Biochemist: The target is a B30.2/SPRY domain-containing protein from the nematode Globodera, and the site is an exposed strand edge with its neighboring loops.

Target sequence: YRSVRAKEPIPKNPFGIFYYEVTIVGKRDSDSNICIGLASKQMPLDKCVGFYNGTYAYGSWGVFMGHAIEEGRAPRVGNPPAFGVGDVVGCGLNLATRQIIYTKNGQRLDTAGLFVNSAAELFPCITSYNFV

Starting 65-residue minibinder: MKLVEVDASQEEDENNDLTLRLRAVQLIDDDEDAEEVAEQLAEILRSLLENPSDIASVSKEVEDV

Folding the sequences together gives this model.
């Protein structure tokens, strides 16, 4: 896994919404997987966001991940679509309710029941990996 | 209420695994410092890119709502 984690956490505002979008313009390896989400500060950069405890992500093969290693491998919240090059993928957090938000190409996906732990600082994070 | 929006883009670099365009949006109260929030969002986006030297542009916008 190769992760890039933001150096600053998402802003703390008890009534705000933080949201970021990633337009995937290109991939060096067309077979690589992409995870877009929110990581904790302690997540090592050789781990995948969403597969590490206390981290949350939307995987390009069509999965939502949280508590990734033991319980949160696949909370059954709908069937999110796959995504790839040419797609715009969003990840956000309602700072009042702690509900995570995902979008694909401007369409908000069903994330009912997907909440983040309020005790930890969270950092925007993008992971890429290939199966070689 | 104010809407703070920051966009960042990067040039293609054959050494990067991904080529991305990034956008961040935050809704804030009128008494919050929108310029400070925009700078924080810009730093978040810059640090999400694999190679910051490839950053082509960063733009910041604030809109009253």
């Amino acid at each position: 896994y190769r992760s890039v984690r933001a150096k600053e956490p998402i802003p703390k505002n008890p009534f705000g919404i933080f949201y970021y979008e990633v337009t995937i313009v290109g991939k060096r390896d067309s077979d690589s997987n992409i995870c877009i989400g929110l990581a904790s500060k302690q997540m090592p950069l050789d781990k995948c966001v969403g597969f590490y405890n206390g981290t949350y992500a939307y995987g390009s093969w069509g999965v939502f991940m949280g508590h990734a290693i033991e319980e949160g491998r696949a909370p059954r919240v709908g069937n999110p679509p796959a995504f790839g090059v040419g797609d715009v993928v969003g990840c956000g957090l309602n700072l009042a309710t702690r509900q995570i938000i995902y979008t694909k190409n401007g369409q908000r996906l069903d994330t009912a029941g997907l909440f983040v732990n309020s005790a930890a600082e969270l950092f925007p994070c993008i992971t890429s990996y290939n199966f070689v | 209420m104010k809407l703070v929006e920051v966009d960042a883009s990067q040039e293609e670099d054959e050494n990067n695994d991904l080529t991305l365009r990034l956008r961040a949006v935050q809704l804030i109260d009128d008494d919050e410092d929108a310029e400070e929030v925009a700078e924080q969002l810009a730093e978040i986006l810059r640090s999400l890119l694999e190679n910051p030297s490839d950053i082509a542009s960063v733009s910041k916008e604030v809109e009253d709502v």

How do they meet?

Structural biologist: The binder's second strand pairs with the target's backbone from Tyr19 to Gly26, while its first helix lies against the target's Ala6, Phe18 and Pro124. All structures and outcomes here are computed predictions of the interface, not measurements.

Biochemist: What does p.Arg21Glu do to the binder?

Structural biologist: Arg21 makes backbone hydrogen bonds with the target's Thr23 and rests against its Val25. The replacement is predicted to be harmless, but is not kept. Glutamate preserves both interactions, so charge seems unimportant here.

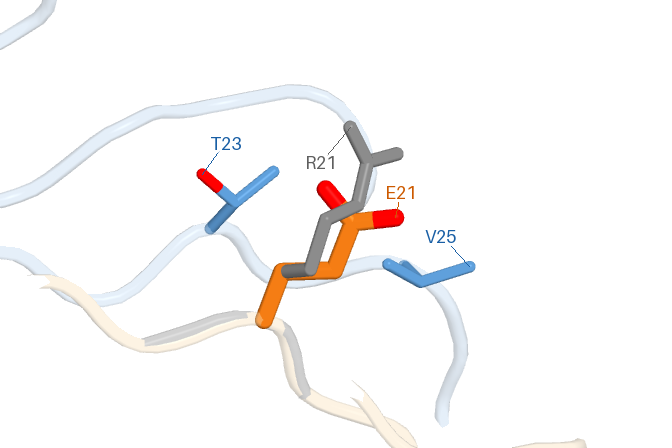
The p.Arg21Glu replacement near target Thr23 and Val25, with the old side chain gray, the new one orange and target residues blue. Only one of the repeated predictions is pictured each time, with dashes for its possible hydrogen bonds; the text follows the consensus of the predictions, so the two can differ.

Biochemist: And p.Leu20Met?

Structural biologist: Leu20 lies against the target's Val22 and Ile24. The variant ranks about the same, so leucine stays. Methionine trades target Ile24 for Ile126, apparently an even exchange of hydrophobic contacts.

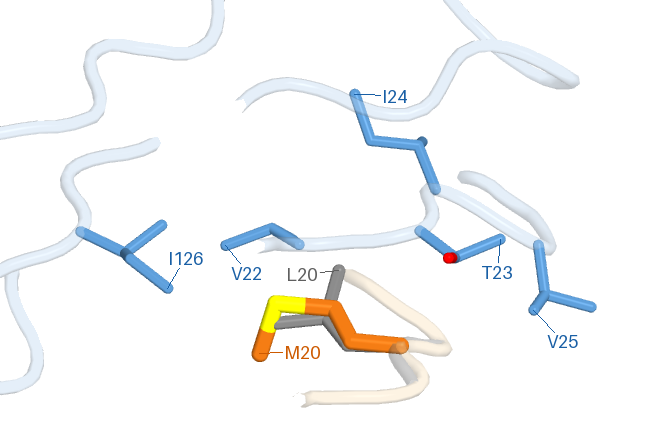
Close-up of p.Leu20Met with target Val22, Ile24 and Ile126.

Biochemist: What about p.Glu43Thr + p.Ile44Lys, in the helix?

Structural biologist: Both original residues touch the target's Glu8, and Ile44 also meets its Ala6 and Pro124. The ranking hardly moves, and neither replacement is kept. Thr43 still touches Glu8, while Lys44 forms a salt bridge with it and reaches target Phe18. Losing the Ala6 and Pro124 contacts may cancel that gain.

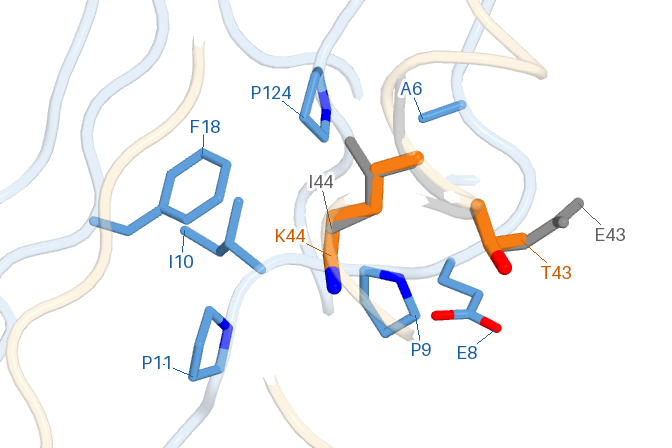
The p.Glu43Thr + p.Ile44Lys pair with target Ala6, Glu8, Phe18 and Pro124.

Biochemist: How does p.Thr19Asn + p.Ser47Asp fare?

Structural biologist: Thr19 pairs with the backbone of target Val25 and Gly26 and leans on Val25. Ser47 touches target Ala6 and Lys7, hydrogen-bonding to the latter's backbone. This variant ranks better and becomes the best design so far. The hydrogen bonds persist, and binder Glu12 takes over the side-chain contact with target Val25. Aspartate may suit the positive Lys7 nearby, but no salt bridge appears, and neither replacement can be credited alone.

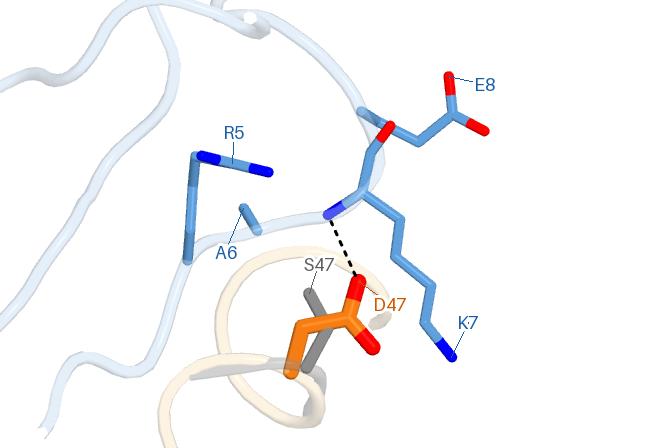
Close-up of p.Ser47Asp beside target Ala6 and Lys7.

Biochemist: With those carried forward, what about p.Arg23Glu?

Structural biologist: Arg23 pairs with the backbone of target Glu21 and forms a salt bridge with its side chain. The replacement is predicted to be harmful. The backbone pairing survives, but two negative charges now sit close together and probably repel.

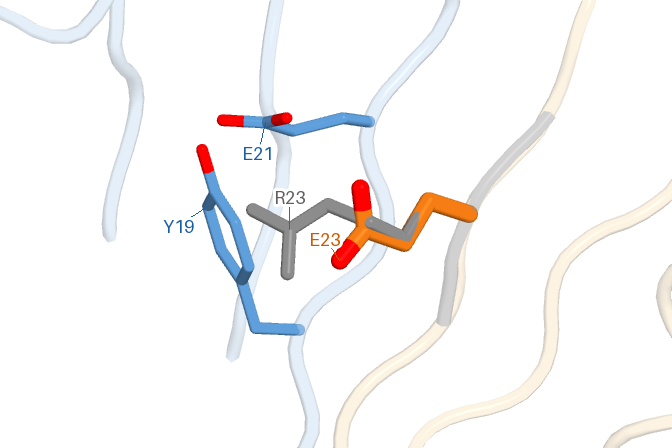
The p.Arg23Glu replacement with target Tyr19 and Glu21.

Biochemist: And p.Asn19Ser + p.Asp47Phe?

Structural biologist: Asn19 bonds to the backbone of target Val25 and Gly26, and Asp47 sits against target Ala6 and Lys7. The variant ranks far worse, with no reliable binding arrangement predicted. A bulky ring may not fit where small polar residues do, though Ser19 could also be responsible.

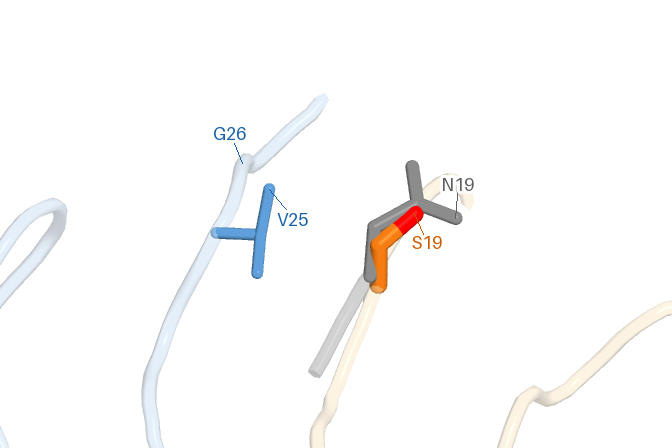
Close-up of p.Asn19Ser with target Val25 and Gly26.

Biochemist: What does p.Asn19Lys do alone?

Structural biologist: Asn19 contributes those same backbone bonds to target Val25 and Gly26. With lysine, the design ranks worse. The bonds remain and the longer side chain lies over both residues, but binder Glu12 loses its contact with target Val25. Lysine may crowd a spot that accommodates the shorter threonine and asparagine.

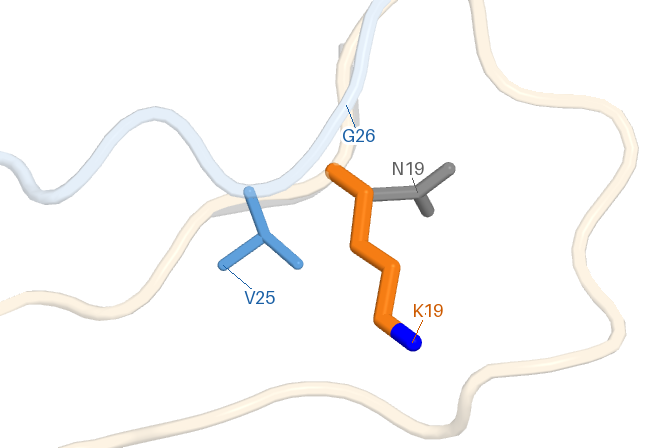
The p.Asn19Lys replacement beside target Val25 and Gly26.

Biochemist: What happens with p.Asn15Lys + p.Leu48Ile?

Structural biologist: The backbone of Asn15 hydrogen-bonds to target Arg28. Leu48 nestles among the target's Val4, Arg5, Tyr20, Pro124, Cys125 and Ile126. The pair is predicted to be harmful. Lys15 keeps its bond, but Ile48 retains only Pro124 and Ile126. Isoleucine branches closer to the backbone and may fill this hydrophobic patch poorly, although placing Lys15 near a positive arginine could also cost something.

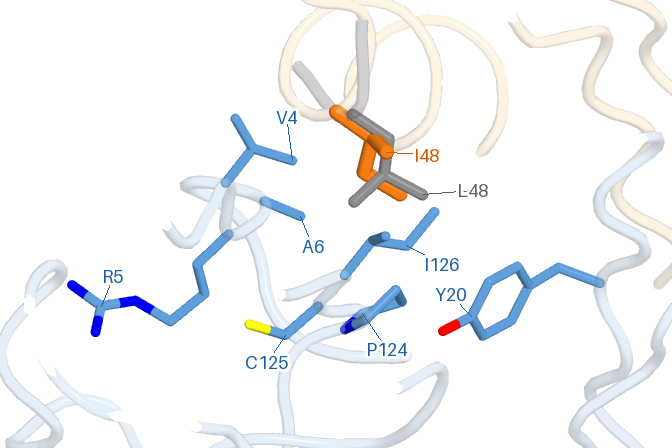
Close-up of p.Leu48Ile with target Val4, Tyr20, Pro124, Cys125 and Ile126.

Biochemist: How about p.Ala24Trp + p.Glu32Leu?

Structural biologist: Ala24 only grazes target Tyr19 and Tyr20, and Glu32 just brushes target Asn13. The variant ranks worse. Leu32 finds no lasting partner, while Trp24 reaches target Ile10, Phe18, Tyr20 and Pro124. However, binder Gln26 loses target Pro11 and binder Leu41 loses target Phe18, so the large ring may be displacing its neighbors.

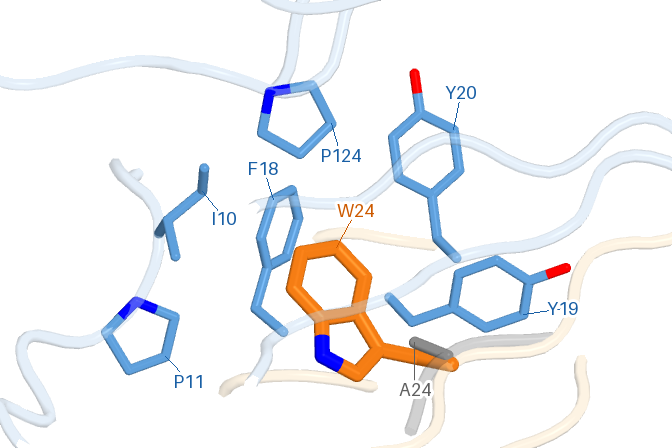
The p.Ala24Trp replacement among target Ile10, Phe18, Tyr20 and Pro124.

Biochemist: And p.Arg21Ile + p.Leu41Phe?

Structural biologist: Arg21 pairs with target Thr23 and touches target Val25, while Leu41 rests on target Phe18. Together the replacements are predicted to be harmful. Ile21 keeps the old contacts and Phe41 adds target Pro11, but binder Gln26 loses Pro11 and binder Leu48 slips off target Tyr20 and Cys125. Extra bulk may shift the helix, though the two effects cannot be separated.

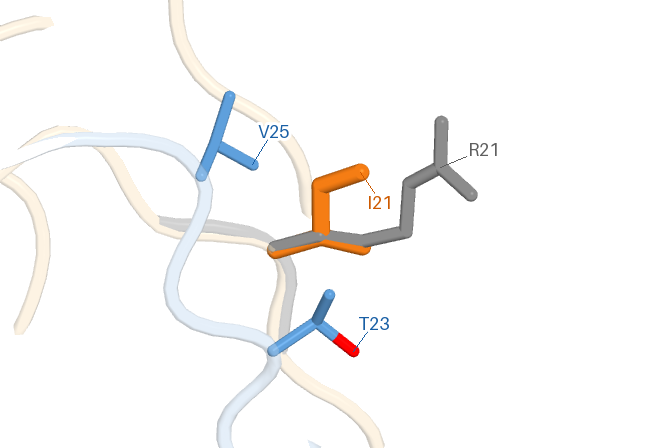
Close-up of p.Arg21Ile with target Thr23 and Val25.

Biochemist: What comes of p.Asp17His + p.Leu22Pro?

Structural biologist: Asp17 forms salt bridges with target Arg2 and Arg28 and pairs with the Arg28 backbone. Leu22 touches target Val22. The pair is predicted to be harmless, and is not carried forward. His17 hydrogen-bonds to both arginines, perhaps standing in for the salt bridges, while Pro22 only skims target Glu21 and Val22. Proline often disrupts strands, but the backbone of position 22 is not bonded to the target, which may explain the tolerance.

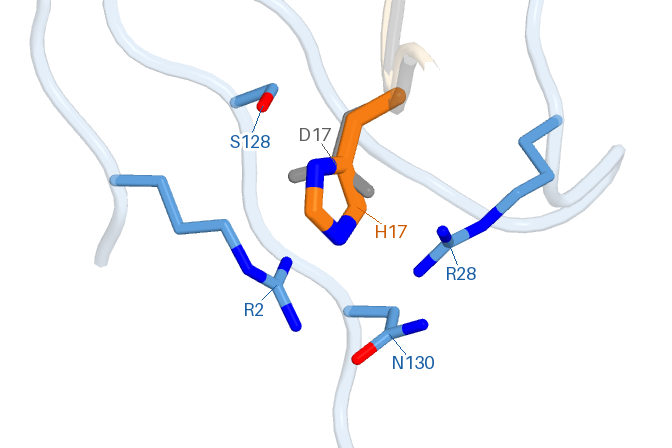
The p.Asp17His replacement near target Arg2 and Arg28.

Biochemist: What about p.Ala24Glu + p.Asp47Thr?

Structural biologist: Ala24 lightly touches target Tyr19 and Tyr20, and Asp47 meets target Ala6 and Lys7. This ranks far worse, and the prediction yields no dependable complex. Burying a charge beside aromatic rings could be costly, as could a branched threonine in the helix, but there are no contacts to judge by.

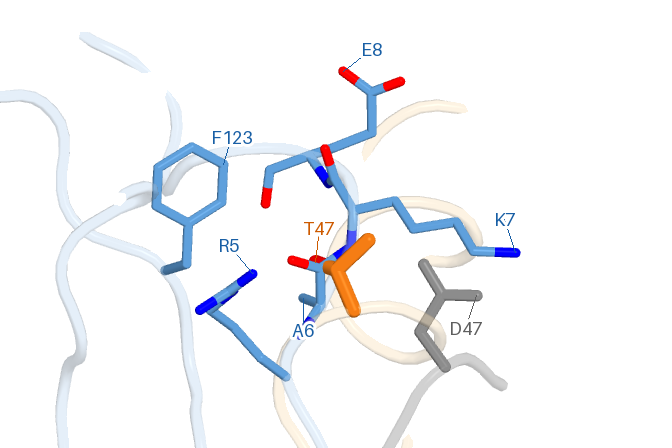
The p.Asp47Thr replacement laid onto the earlier design's pose, near target Ala6 and Lys7.

Biochemist: And p.Arg23Phe + p.Ala24Phe?

Structural biologist: Arg23 has its backbone bonds and salt bridge to target Glu21, and Ala24 sits just within reach of target Tyr19 and Tyr20. The design ranks worse. Phe23 keeps the pairing without the salt bridge. Phe24 meets target Phe18 and Tyr20, while binder Leu48 loses target Tyr20, Cys125 and Ile126. As with tryptophan, a ring at position 24 may compete with the helix for room.

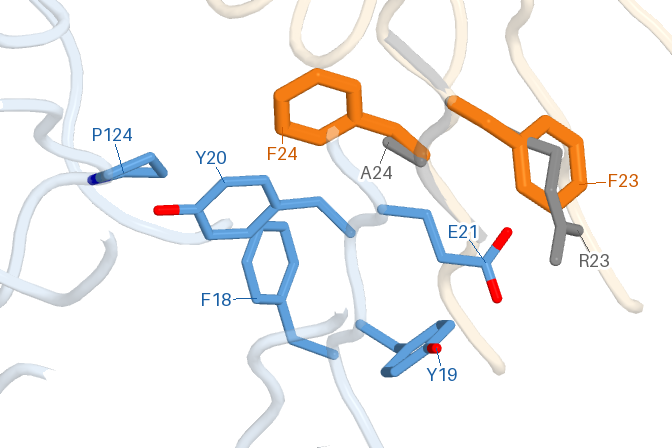
Close-up of p.Arg23Phe + p.Ala24Phe with target Phe18, Tyr20 and Glu21.

Biochemist: How does p.Leu22Arg + p.Arg23Tyr do?

Structural biologist: Leu22 lies against target Val22, and Arg23 engages target Glu21. The combination is predicted to be very harmful, leaving the binder without a trustworthy placement. It puts a charge on the strand's hydrophobic face and removes the positive partner of Glu21, and either might matter.

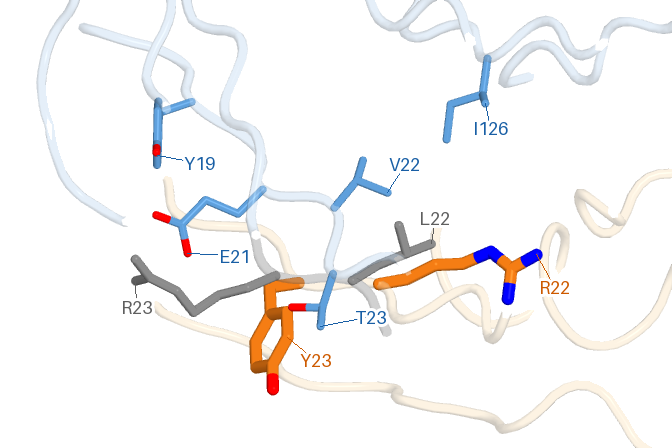
The p.Leu22Arg + p.Arg23Tyr pair laid onto the earlier design's pose, near target Glu21 and Val22.

Biochemist: What does p.Val25Tyr do?

Structural biologist: The binder's Val25 meets target Tyr19 through backbone hydrogen bonds alone. The replacement is predicted to be helpful, giving a new best design so far. Tyr25 keeps those bonds and lays its side chain against Tyr19, while binder Ala24 settles against target Tyr20. The added aromatic contact probably reinforces the strand pairing.

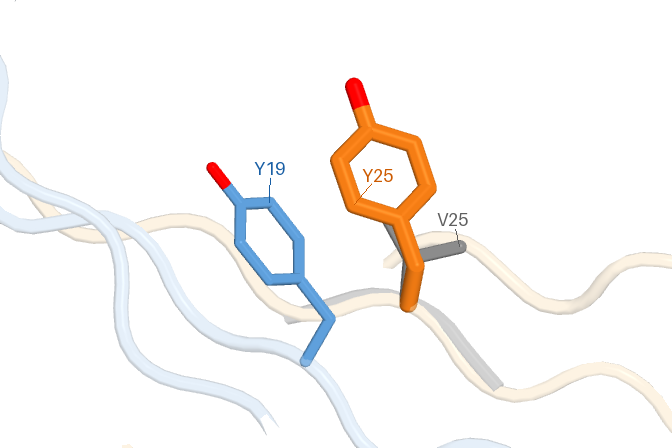
Close-up of p.Val25Tyr with target Tyr19.

Biochemist: From there, what about p.Glu14Thr + p.Tyr25Leu?

Structural biologist: Glu14 is marginally in touch with target Arg28, and Tyr25 both pairs with and rests on target Tyr19. The variant ranks far worse. Thr14 and Leu25 keep similar contacts, though binder Glu12, Ala24 and Leu27 lose theirs with target Val25, Tyr20 and Asn13, respectively. Losing the ring or the negative charge may contribute, but the contacts do not explain so large a drop.

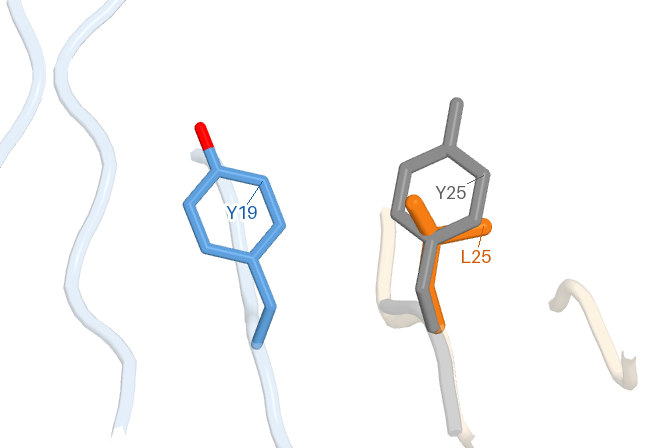
The p.Tyr25Leu replacement beside target Tyr19.

Biochemist: And p.Ala8Leu + p.Asp17Glu?

Structural biologist: Ala8, in the first strand, has no persistent contact with the target. Asp17 forms salt bridges with target Arg2 and Arg28. The pair ranks better and is carried forward. Leu8 also stays clear of the target. Glu17 keeps the salt bridge and backbone pairing with Arg28, but merely rests against Arg2. Glutamate's reach may fit better, or leucine may help the binder's own fold; the contacts show no obvious gain.

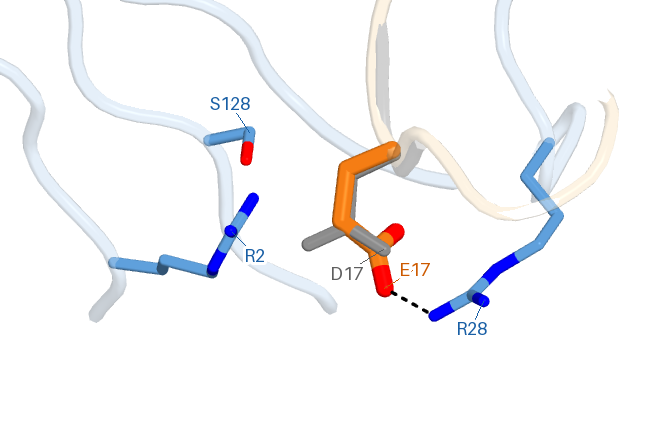
Close-up of p.Asp17Glu with target Arg2 and Arg28.

Biochemist: What happens with p.Asn16Gly + p.Leu27Asp?

Structural biologist: Asn16 grazes target Arg28, and Leu27 brushes target Asn13, Gly16 and Ile17. These replacements are predicted to be harmful. Asp27 touches Gly16 and hydrogen-bonds to the Ile17 backbone. The loop around binder Gly16 rearranges its contacts: it gains hydrogen bonds, but binder Asn15 loses target Arg28 and binder Glu17 loses target Arg2. Glycine may loosen that loop, though Asp27 could share the blame.

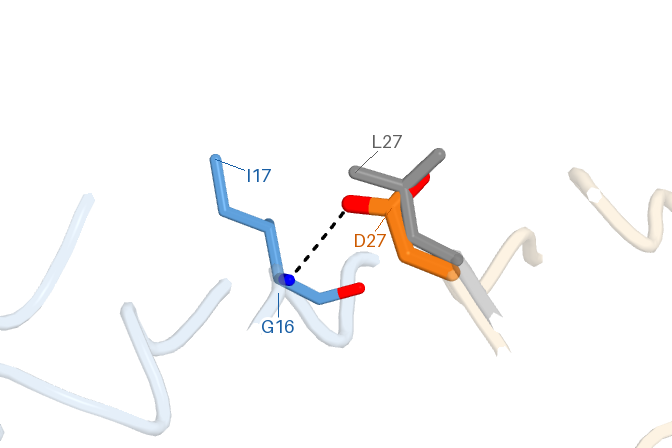
The p.Leu27Asp replacement near target Gly16 and Ile17.

Biochemist: And p.Glu32Val?

Structural biologist: Glu32 makes only a glancing contact with target Asn13. The ranking is essentially unchanged, and glutamate stays. Val32 has no consistent target contact, suggesting that this position contributes little.

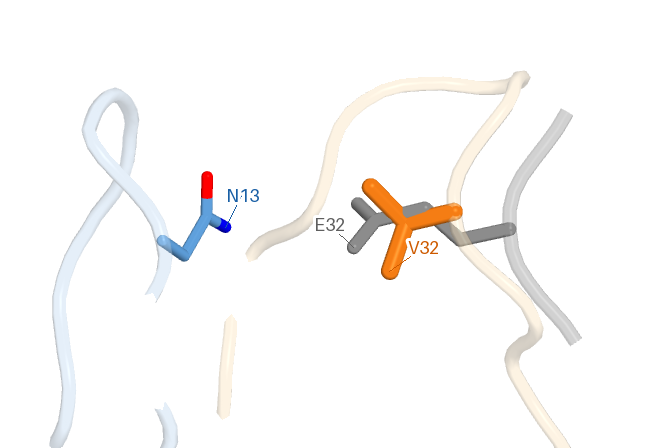
Close-up of p.Glu32Val with target Asn13.

Biochemist: Which design is best overall?

Structural biologist: The one with p.Ala8Leu + p.Asp17Glu + p.Thr19Asn + p.Val25Tyr + p.Ser47Asp. It ranks far better than the start, and its interface is predicted with confidence.

Final sequence: MKLVEVDLSQEEDENNELNLRLRAYQLIDDDEDAEEVAEQLAEILRDLLENPSDIASVSKEVEDV

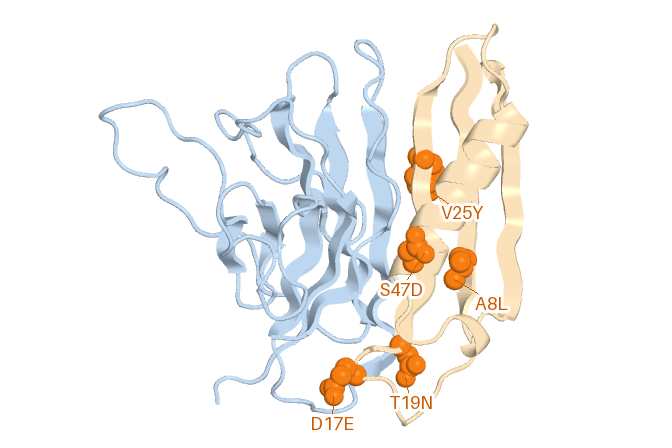
The final complex, with the target pale blue, the binder pale orange and side chains that differ from the start as orange spheres.

Biochemist: So what does this target want from a binder?

Structural biologist: The predictions favor a strand that pairs with the target's edge through binder positions 19, 21, 23 and 25. They favor tyrosine at 25 against target Tyr19, the clearest individual gain, along with arginine at 23 opposite target Glu21 and a short polar residue at 19. Hydrophobic side chains at binder 18, 20, 41 and 44 supply packing, and Leu48 fills the patch around target Tyr20, Pro124 and Ile126. The best design also has glutamates at 17 and 50 facing target Arg28 and Arg2, and aspartate at 47 beside target Lys7.

The predictions disfavor glutamate at binder 23 and lysine at 19. Judging from combined replacements only, they also argue against bulk or charge at 24, phenylalanine at 41 or 47, isoleucine at 48 and arginine at 22. Above all, they favor added contacts that leave the strand pairing and the helix's packing undisturbed.